Biochemist: The target is an anti-sigma factor antagonist from Desulfocurvibacter africanus.

Target sequence: MEEFRVDTIGEARVIRFAGEITMDNAQELKNRGRQVVEGQGRAVVMDLSKVTFIDSSGIGFLIVLKSRCDEAGKRFALLSPSVQVRKTLRLVQLDAIFPVAANEGDMARILSL

Starting minibinder: SPPFKSLFDIISFIVSFLANKGKPKDFFGFDFDFDDAKEALRELIELVKSGKISTEEFKDFKDVDPKFLIDLLEELLEIAEELEEEQ

Predicted complex (target, then binder):
Amino acid sequence: MEEFRVDTIGEARVIRFAGEITMDNAQELKNRGRQVVEGQGRAVVMDLSKVTFIDSSGIGFLIVLKSRCDEAGKRFALLSPSVQVRKTLRLVQLDAIFPVAANEGDMARILSL
Amino acid sequence: SPPFKSLFDIISFIVSFLANKGKPKDFFGFDFDFDDAKEALRELIELVKSGKISTEEFKDFKDVDPKFLIDLLEELLEIAEELEEEQ
């Protein structure tokens, strides 16, 4: 199953992932995310709409992805986290630290592009 | 800038520090670097493992499995090391 895809929408690169983000795949996702951040575009969006679960390693991936964006001067947002994933993000205030778009229609406003 | 009033505040500050390129917020008026973050995280791990945490320090984590919290703190420590190496 193809789990990792990157779409381009305007100036944003949208990372689409389906499944769980845990210690089993977090390092590979960090590596692939860094390549996306180093590539084209002025914004990176992590699409969480098909992410069914994250643990502490998944939180780590999101933190590192954001840090890479800041280092590269790129905007960053999360897209469509589920209720369960949002609960996990709230444990460390990531839902307040990262801009969150509820759907693709809100991305331009959330990214301030 | 508010003083740290709970374990939640300390962890959230470290998360924000790591997520913002490893640079301190304006709140402190002094340098805060990766060595400071790693030292704080190691102390927090010991604090959680020891079980000697007041209910006030743990109020925002009262329903959280201590294992998840230790795993999170260890992950943050690894991130601090990773980002430091990238400097």

Structural biologist: All the structures and outcomes here are computed, and no experiment confirms them.

Biochemist: The first step is p.Leu72Asp, in the binder's fourth helix, where the leucine rests against the target's Ser56, Ile59 and Val92. What happens?

Structural biologist: It underperforms the starting design in silico by a wide margin, and no reliable binding pose emerges. Burying a carboxylate against isoleucine and valine probably costs too much. The starting design remains the incumbent, our best so far.

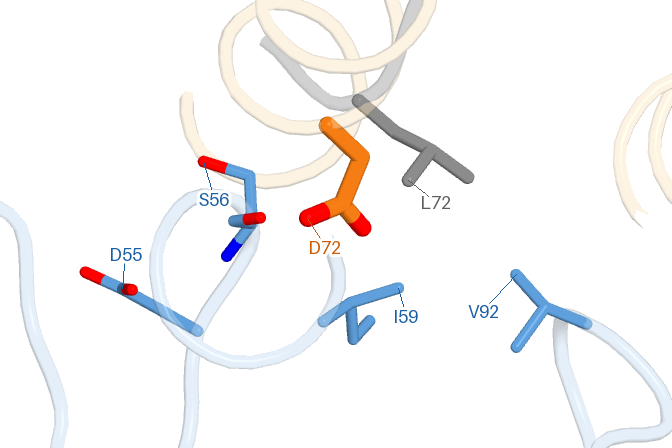
Close-up of p.Leu72Asp, with the old side chain gray, the new one orange and target residues Asp55, Ser56, Ile59 and Val92 blue. The close-ups each come from a single predicted structure, whose polar contacts are dashed; the text counts only contacts that most of the models share.

Biochemist: Next come p.Ser16Lys and p.Leu18Ile in the first helix, with p.Ile79Ser in the fourth. On the target, Ser16 grazes Ile97, Leu18 has a backbone hydrogen bond with Ser67, and Ile79 covers Gly60, Ile63 and Val64.

Structural biologist: Together they underperform badly in silico. Lys16 leans on the target's Ile97, but Ile18 loses the hydrogen bond and Ser79 only brushes the surface. Uncovering the nonpolar patch beneath position 79 is a plausible cause, though the three changes can't be separated.

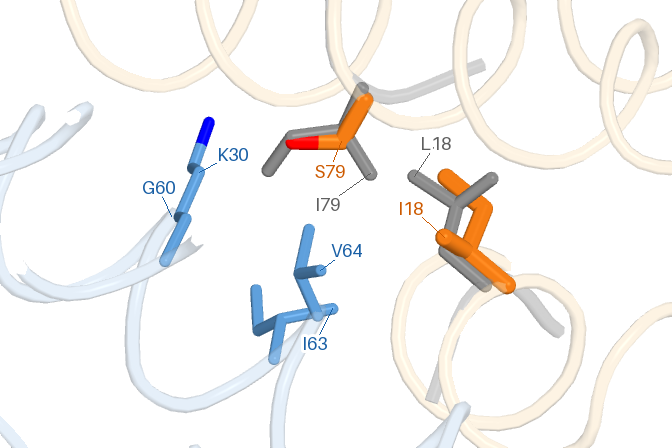
The changes p.Ile79Ser and p.Leu18Ile, shown with target residues Lys30, Gly60, Ile63 and Val64.

Biochemist: What about p.Glu82Arg? That fourth-helix glutamate just reaches the target's Gln27 and Lys30.

Structural biologist: It ties with the incumbent in silico and isn't kept. The arginine finds no lasting partner, so this position seems peripheral. Elsewhere, binder Phe8 meets target Leu91 and binder Ser12 hydrogen-bonds to the backbone of target Val92, without evident benefit.

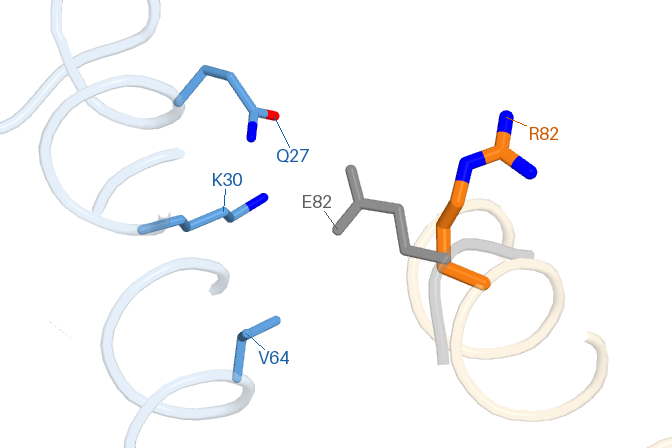
The change p.Glu82Arg, with target residues Gln27, Lys30 and Val64.

Biochemist: In the first helix, Ala19 sits against the target's Phe98. How does p.Ala19Gly fare?

Structural biologist: The variant underperforms in silico. Glycine makes a backbone hydrogen bond with target Lys66 but gives up the Phe98 contact. Losing the methyl group probably costs both packing and helix stability.

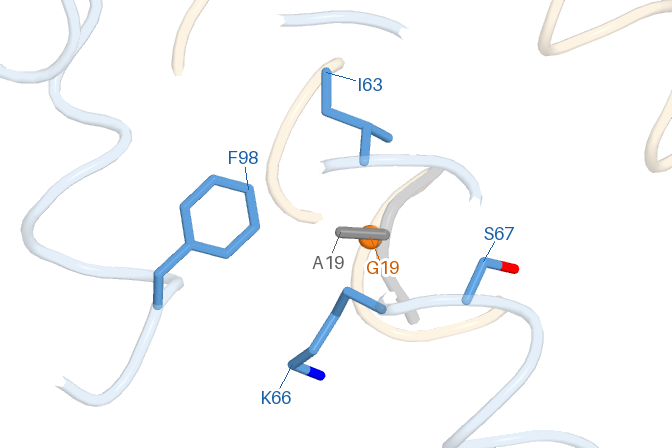
The change p.Ala19Gly, with target residues Ile63, Lys66, Ser67 and Phe98.

Biochemist: Then p.Phe61Glu, in a binder loop, where the ring skims the target's Leu91.

Structural biologist: In silico the two designs are about level, so the incumbent stays. Glutamate skims Leu91 too, which suggests the phenylalanine contributes little to the interface.

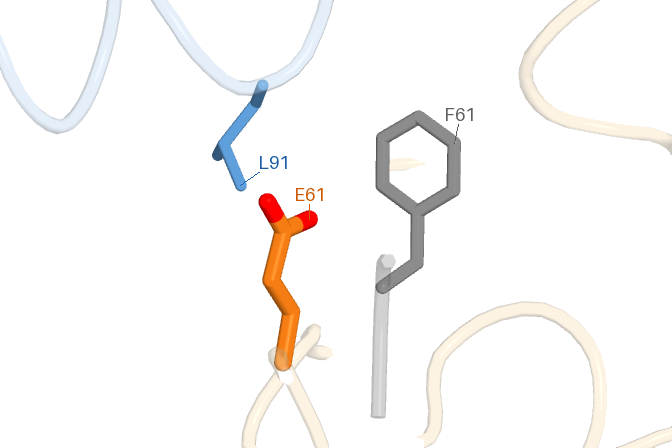
The change p.Phe61Glu beside target Leu91, with the old binder laid onto the new pose.

Biochemist: Val15, in the first helix, nestles among the target's Ile63, Leu94 and Ile97. What does p.Val15Leu do?

Structural biologist: Leucine underperforms valine in silico. It keeps Ile63 and Leu94 but loses Ile97. Both side chains are hydrophobic, so I infer that shape matters, with the compact, branched valine fitting better.

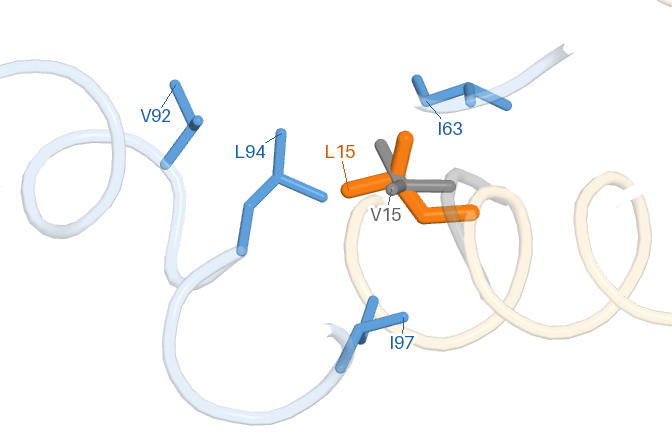
The change p.Val15Leu, with target residues Ile63, Val92, Leu94 and Ile97.

Biochemist: Back to the binder's Leu72, lying on target Ser56, Ile59 and Val92, now with p.Leu72Pro.

Structural biologist: This heavily underperforms the incumbent in silico, with no dependable pose. Proline can distort a helix, and like aspartate it probably can't fill the nonpolar space that leucine occupies.

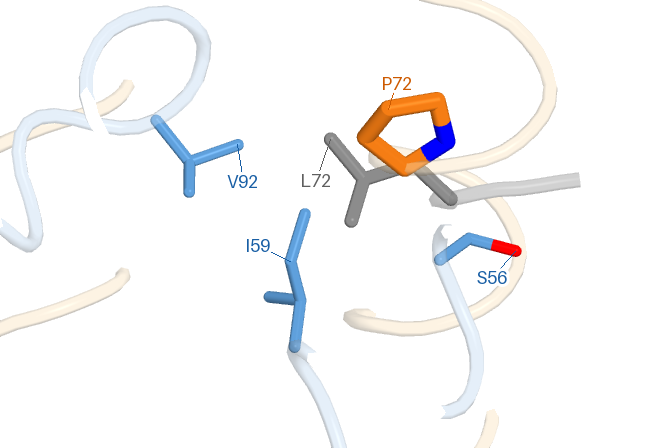
The change p.Leu72Pro, with target residues Ser56, Ile59 and Val92.

Biochemist: One helical turn along, Glu75 forms a salt bridge with the target's Lys30 and lies over its Gly60. What comes of p.Glu75Lys?

Structural biologist: It underperforms in silico, and by a lot. The lysine lies against target Ser56 and Ser57 instead. Reversing the charge removes the salt bridge and may add repulsion from Lys30.

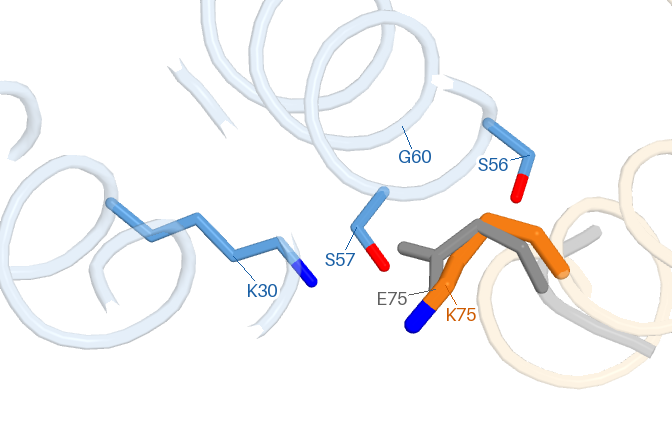
The change p.Glu75Lys, with target residues Lys30, Ser56, Ser57 and Gly60.

Biochemist: And p.Glu75Gln, which puts an amide in place of the carboxylate facing target Lys30?

Structural biologist: Glutamine also underperforms severely in silico. It settles on target Ser57, while binder Phe8 picks up target Leu91. Since its size nearly matches glutamate's, the missing negative charge is the likely explanation.

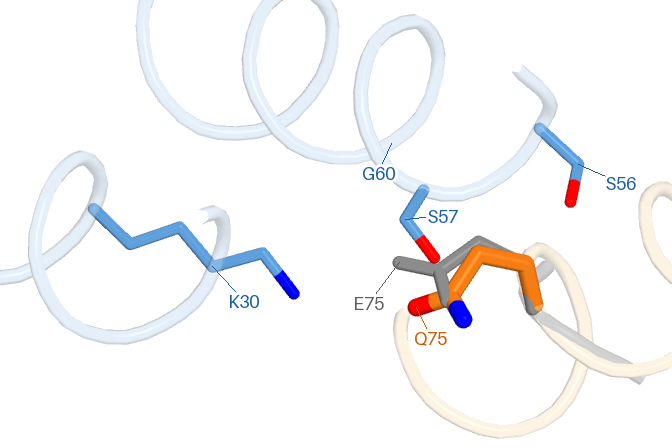
The change p.Glu75Gln, with target residues Lys30, Ser56, Ser57 and Gly60.

Biochemist: The next step is p.Ile11Lys. This first-helix isoleucine makes only glancing contact with the target's Val92.

Structural biologist: The change underperforms in silico. Lys11 and Phe61 of the binder now meet target Gln93, and its Phe68 meets target Val92, but its Val15 slips off target Ile63. That shift may cost more than the new contacts return.

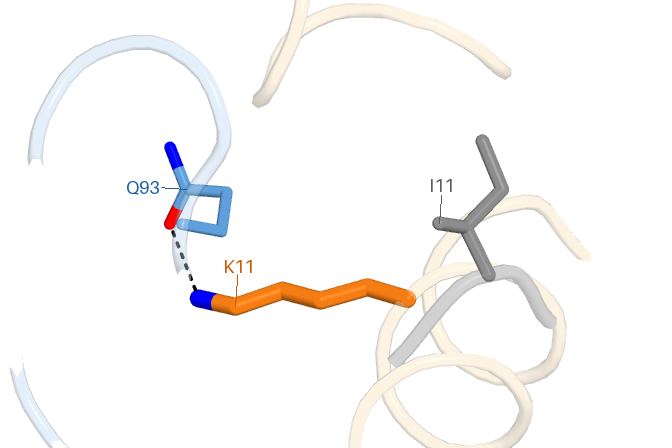
The change p.Ile11Lys beside target Gln93, with the old binder laid onto the new pose.

Biochemist: How about p.Leu76Arg, in the fourth helix? The leucine hardly reaches the target's Ile63.

Structural biologist: Arginine drastically underperforms in silico, and the complex can't be placed with confidence. So faint an original contact doesn't explain that. Perhaps a long, charged side chain crowds the nonpolar surface or disturbs the binder's own core.

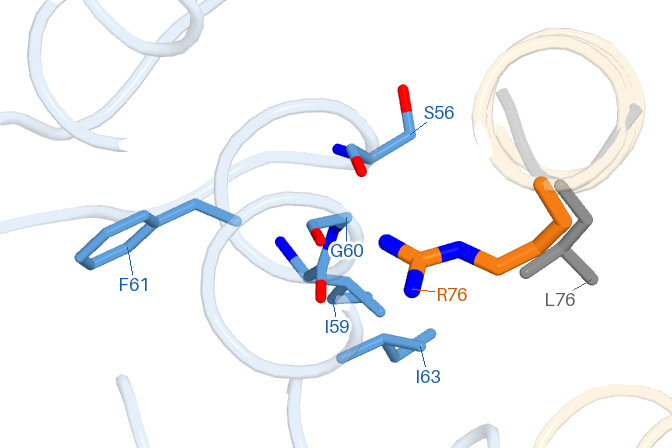
The p.Leu76Arg variant laid onto the incumbent's pose, with target residues Ser56, Ile59, Gly60, Phe61 and Ile63.

Biochemist: Now p.Glu75Ala, shortening the side chain that pairs with target Lys30 and covers Gly60.

Structural biologist: In silico it underperforms by a large margin and yields no trustworthy pose. Alanine suits a helix well, so the lost salt bridge and packing are likelier causes than folding.

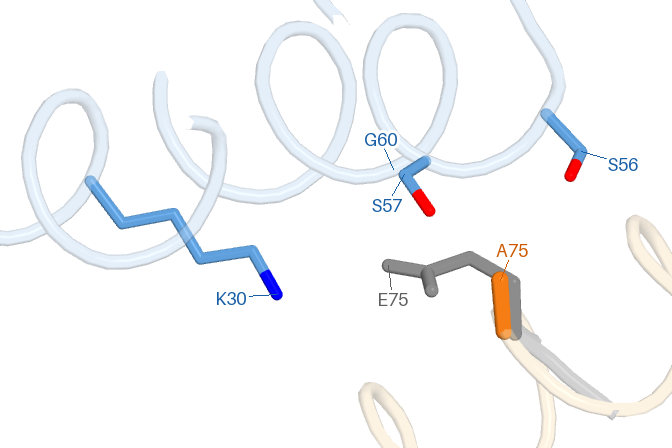
The change p.Glu75Ala, with target residues Lys30, Ser56, Ser57 and Gly60.

Biochemist: This step combines p.Ala19Arg, p.Lys21Leu and p.Glu86Trp. Ala19 touches target Phe98, the loop residue Lys21 lies against target Glu71, and Glu86, ending the fourth helix, forms a salt bridge with target Arg68.

Structural biologist: The trio greatly underperforms in silico. Arg19 reaches target Ile97 but sits near the positive Lys66. Leu21 contacts target Ser67 and Glu71, and Trp86 lies on Arg68 and Glu71 with no salt bridge. Binder Val15 also loses target Ile63. Less favorable charge pairing may contribute, but no single change can be blamed.

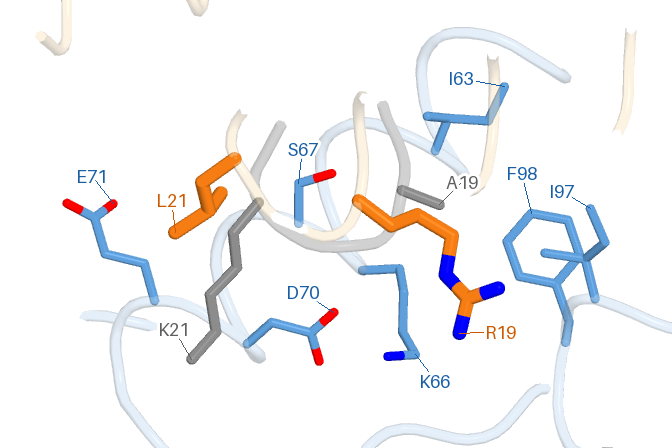
The changes p.Ala19Arg and p.Lys21Leu, with target residues Ile63, Lys66, Ser67, Asp70, Glu71, Ile97 and Phe98.

Biochemist: What does p.Glu75Leu give, with a hydrophobic side chain replacing the partner of target Lys30 and Gly60?

Structural biologist: It falls far short, underperforming in silico with no convincing pose. Nonpolar bulk apparently can't stand in for the charge pair.

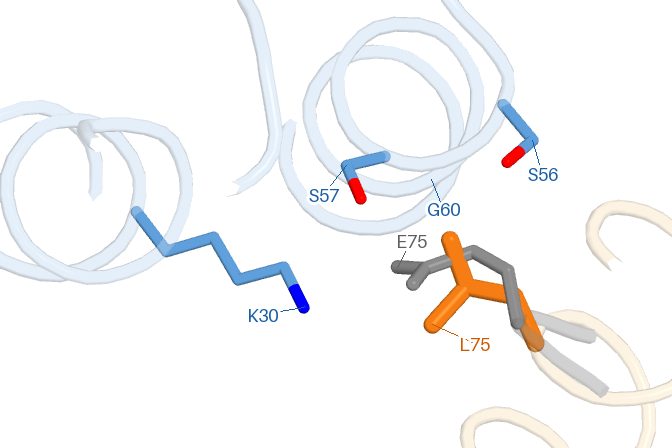
The change p.Glu75Leu, with target residues Lys30, Ser56, Ser57 and Gly60.

Biochemist: And p.Glu75Thr, a small polar residue where glutamate meets those same two target residues?

Structural biologist: Threonine underperforms in silico, though less than the other replacements. It only brushes target Ser56, Ser57 and Gly60, while binder Phe8 gains target Leu91. The absent salt bridge again fits the decline, but the contacts don't explain why it is milder.

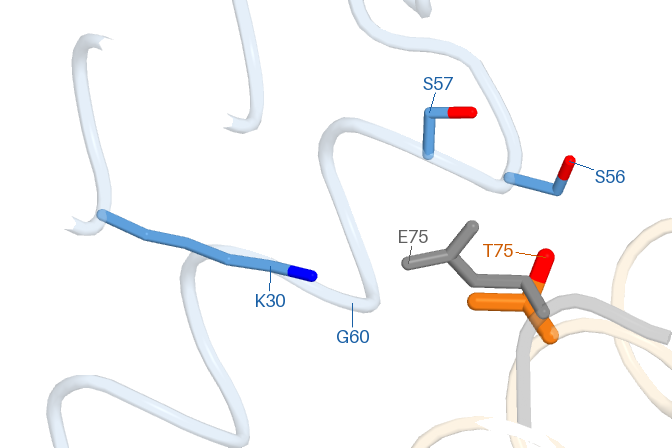
The change p.Glu75Thr, with target residues Lys30, Ser56, Ser57 and Gly60.

Biochemist: Next is p.Ala19Glu, alone, at the alanine resting on the target's Phe98.

Structural biologist: It underperforms the incumbent in silico. Glutamate gains a salt bridge with target Lys66 and a backbone hydrogen bond with Ser67, but approaches the negative Asp70 and leaves Phe98. Every replacement here loses Phe98, so a small nonpolar side chain seems to fit best.

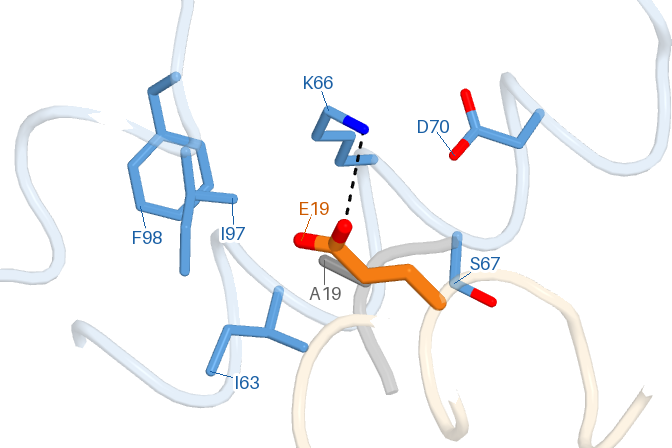
The change p.Ala19Glu, with target residues Ile63, Lys66, Ser67, Asp70, Ile97 and Phe98.

Biochemist: Then p.Phe61Tyr, adding a hydroxyl to the loop ring that skims target Leu91.

Structural biologist: Tyrosine outperforms in silico, and this becomes the incumbent. It presses on Leu91 and hydrogen-bonds to that residue's backbone. Binder Phe8 also meets target Leu91, and binder Ile11 settles on target Val92. The hydroxyl probably anchors the ring, a pairing of hydrogen bond and packing that neither phenylalanine nor glutamate achieves.

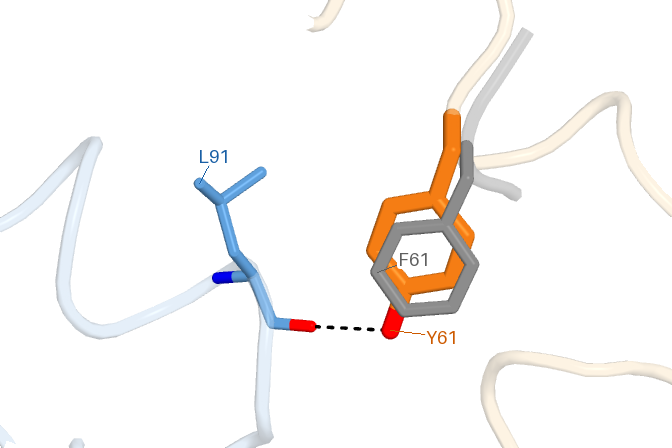
The change p.Phe61Tyr beside target Leu91.

Biochemist: With Tyr61 in place, what about p.Leu83Gln? That fourth-helix leucine lightly contacts the target's Ser67 and Arg68.

Structural biologist: It outperforms the incumbent in silico and is carried forward. Gln83 hydrogen-bonds to target Ser67, although binder Glu86 loses a salt bridge with target Arg34. An amide likely suits this polar edge better than a loosely placed leucine.

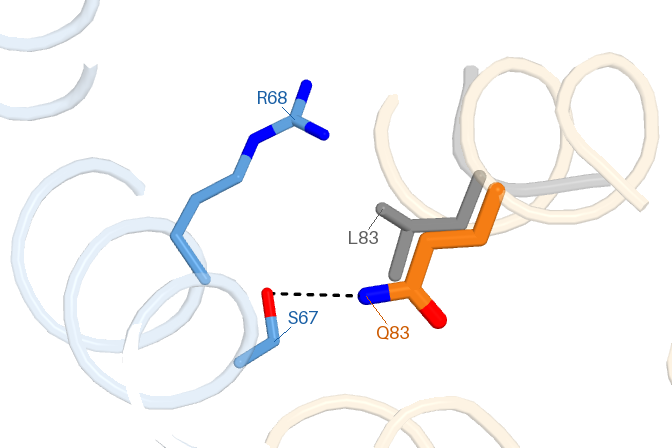
The change p.Leu83Gln, with target residues Ser67 and Arg68.

Biochemist: On that background come p.Phe8Lys and p.Asn20Ser in the first helix, and p.Lys21Gly just beyond. On the target, Phe8 lies against Leu91 and Gln93, Asn20 grazes Lys66 and Asp70, and Lys21 forms a salt bridge with Glu71 while sitting near the like-charged Arg68.

Structural biologist: The combination outperforms in silico, and all three are kept. Lys8 retains both contacts and adds a hydrogen bond to the backbone of target Arg90. Ser20 and Gly21 touch the target only faintly, so the salt bridge and the repulsion both disappear. Binder Ser12 hydrogen-bonds to the backbone of target Val92, and binder Ala19 makes a backbone-to-backbone hydrogen bond with target Ser67. The helix may seat more snugly, but the credit can't be divided.

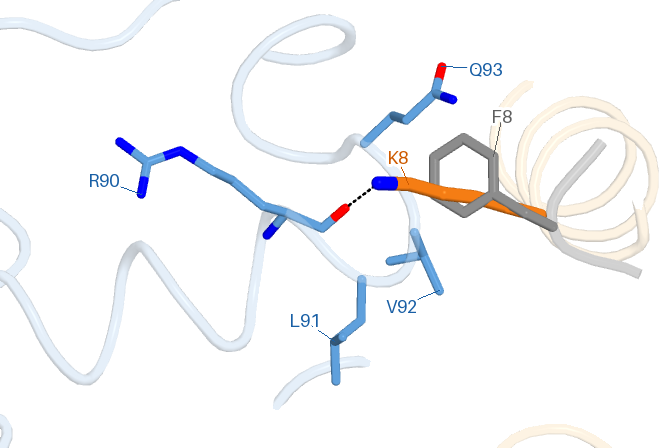
The change p.Phe8Lys, with target residues Arg90, Leu91, Val92 and Gln93.

Biochemist: Which design is best overall?

Structural biologist: The one carrying p.Phe8Lys, p.Asn20Ser, p.Lys21Gly, p.Phe61Tyr and p.Leu83Gln. It far outperforms the starting design in silico, and its interface is predicted with confidence.

Final sequence: SPPFKSLKDIISFIVSFLASGGKPKDFFGFDFDFDDAKEALRELIELVKSGKISTEEFKDYKDVDPKFLIDLLEELLEIAEEQEEEQ

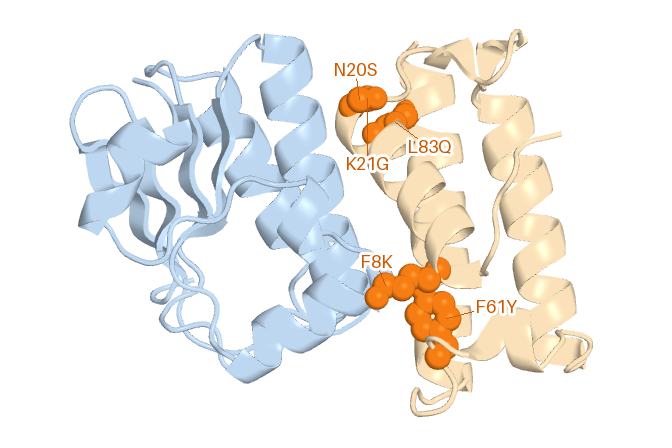
The whole final complex, with the target pale blue, the binder pale orange and side chains that differ from the start as orange spheres.

Biochemist: So what does this target want from a binder?

Structural biologist: The predictions favor a closely fitted hydrophobic center. Binder Leu72 covers target Ile59 and Val92, Val15 fits among Ile63, Leu94 and Ile97, and a small Ala19 meets Phe98. Binder Ile79 covers target Gly60, Ile63 and Val64, though it is never changed alone, and binder Phe68 and Val64 rest on target Leu91 without being tested. Beside that center, position 75 needs glutamate facing target Lys30, since every replacement tried underperforms.

Around the rim, the predictions favor hydrogen bonds: Tyr61 to the backbone of target Leu91, Gln83 to target Ser67, and, with less certain credit, Lys8 and Ser12 to the target's backbone at Arg90 and Val92. They disfavor aspartate or proline at binder position 72, arginine at 76, lysine at 11, leucine at 15, and glycine or glutamate at 19, where even a new salt bridge fails to improve on alanine.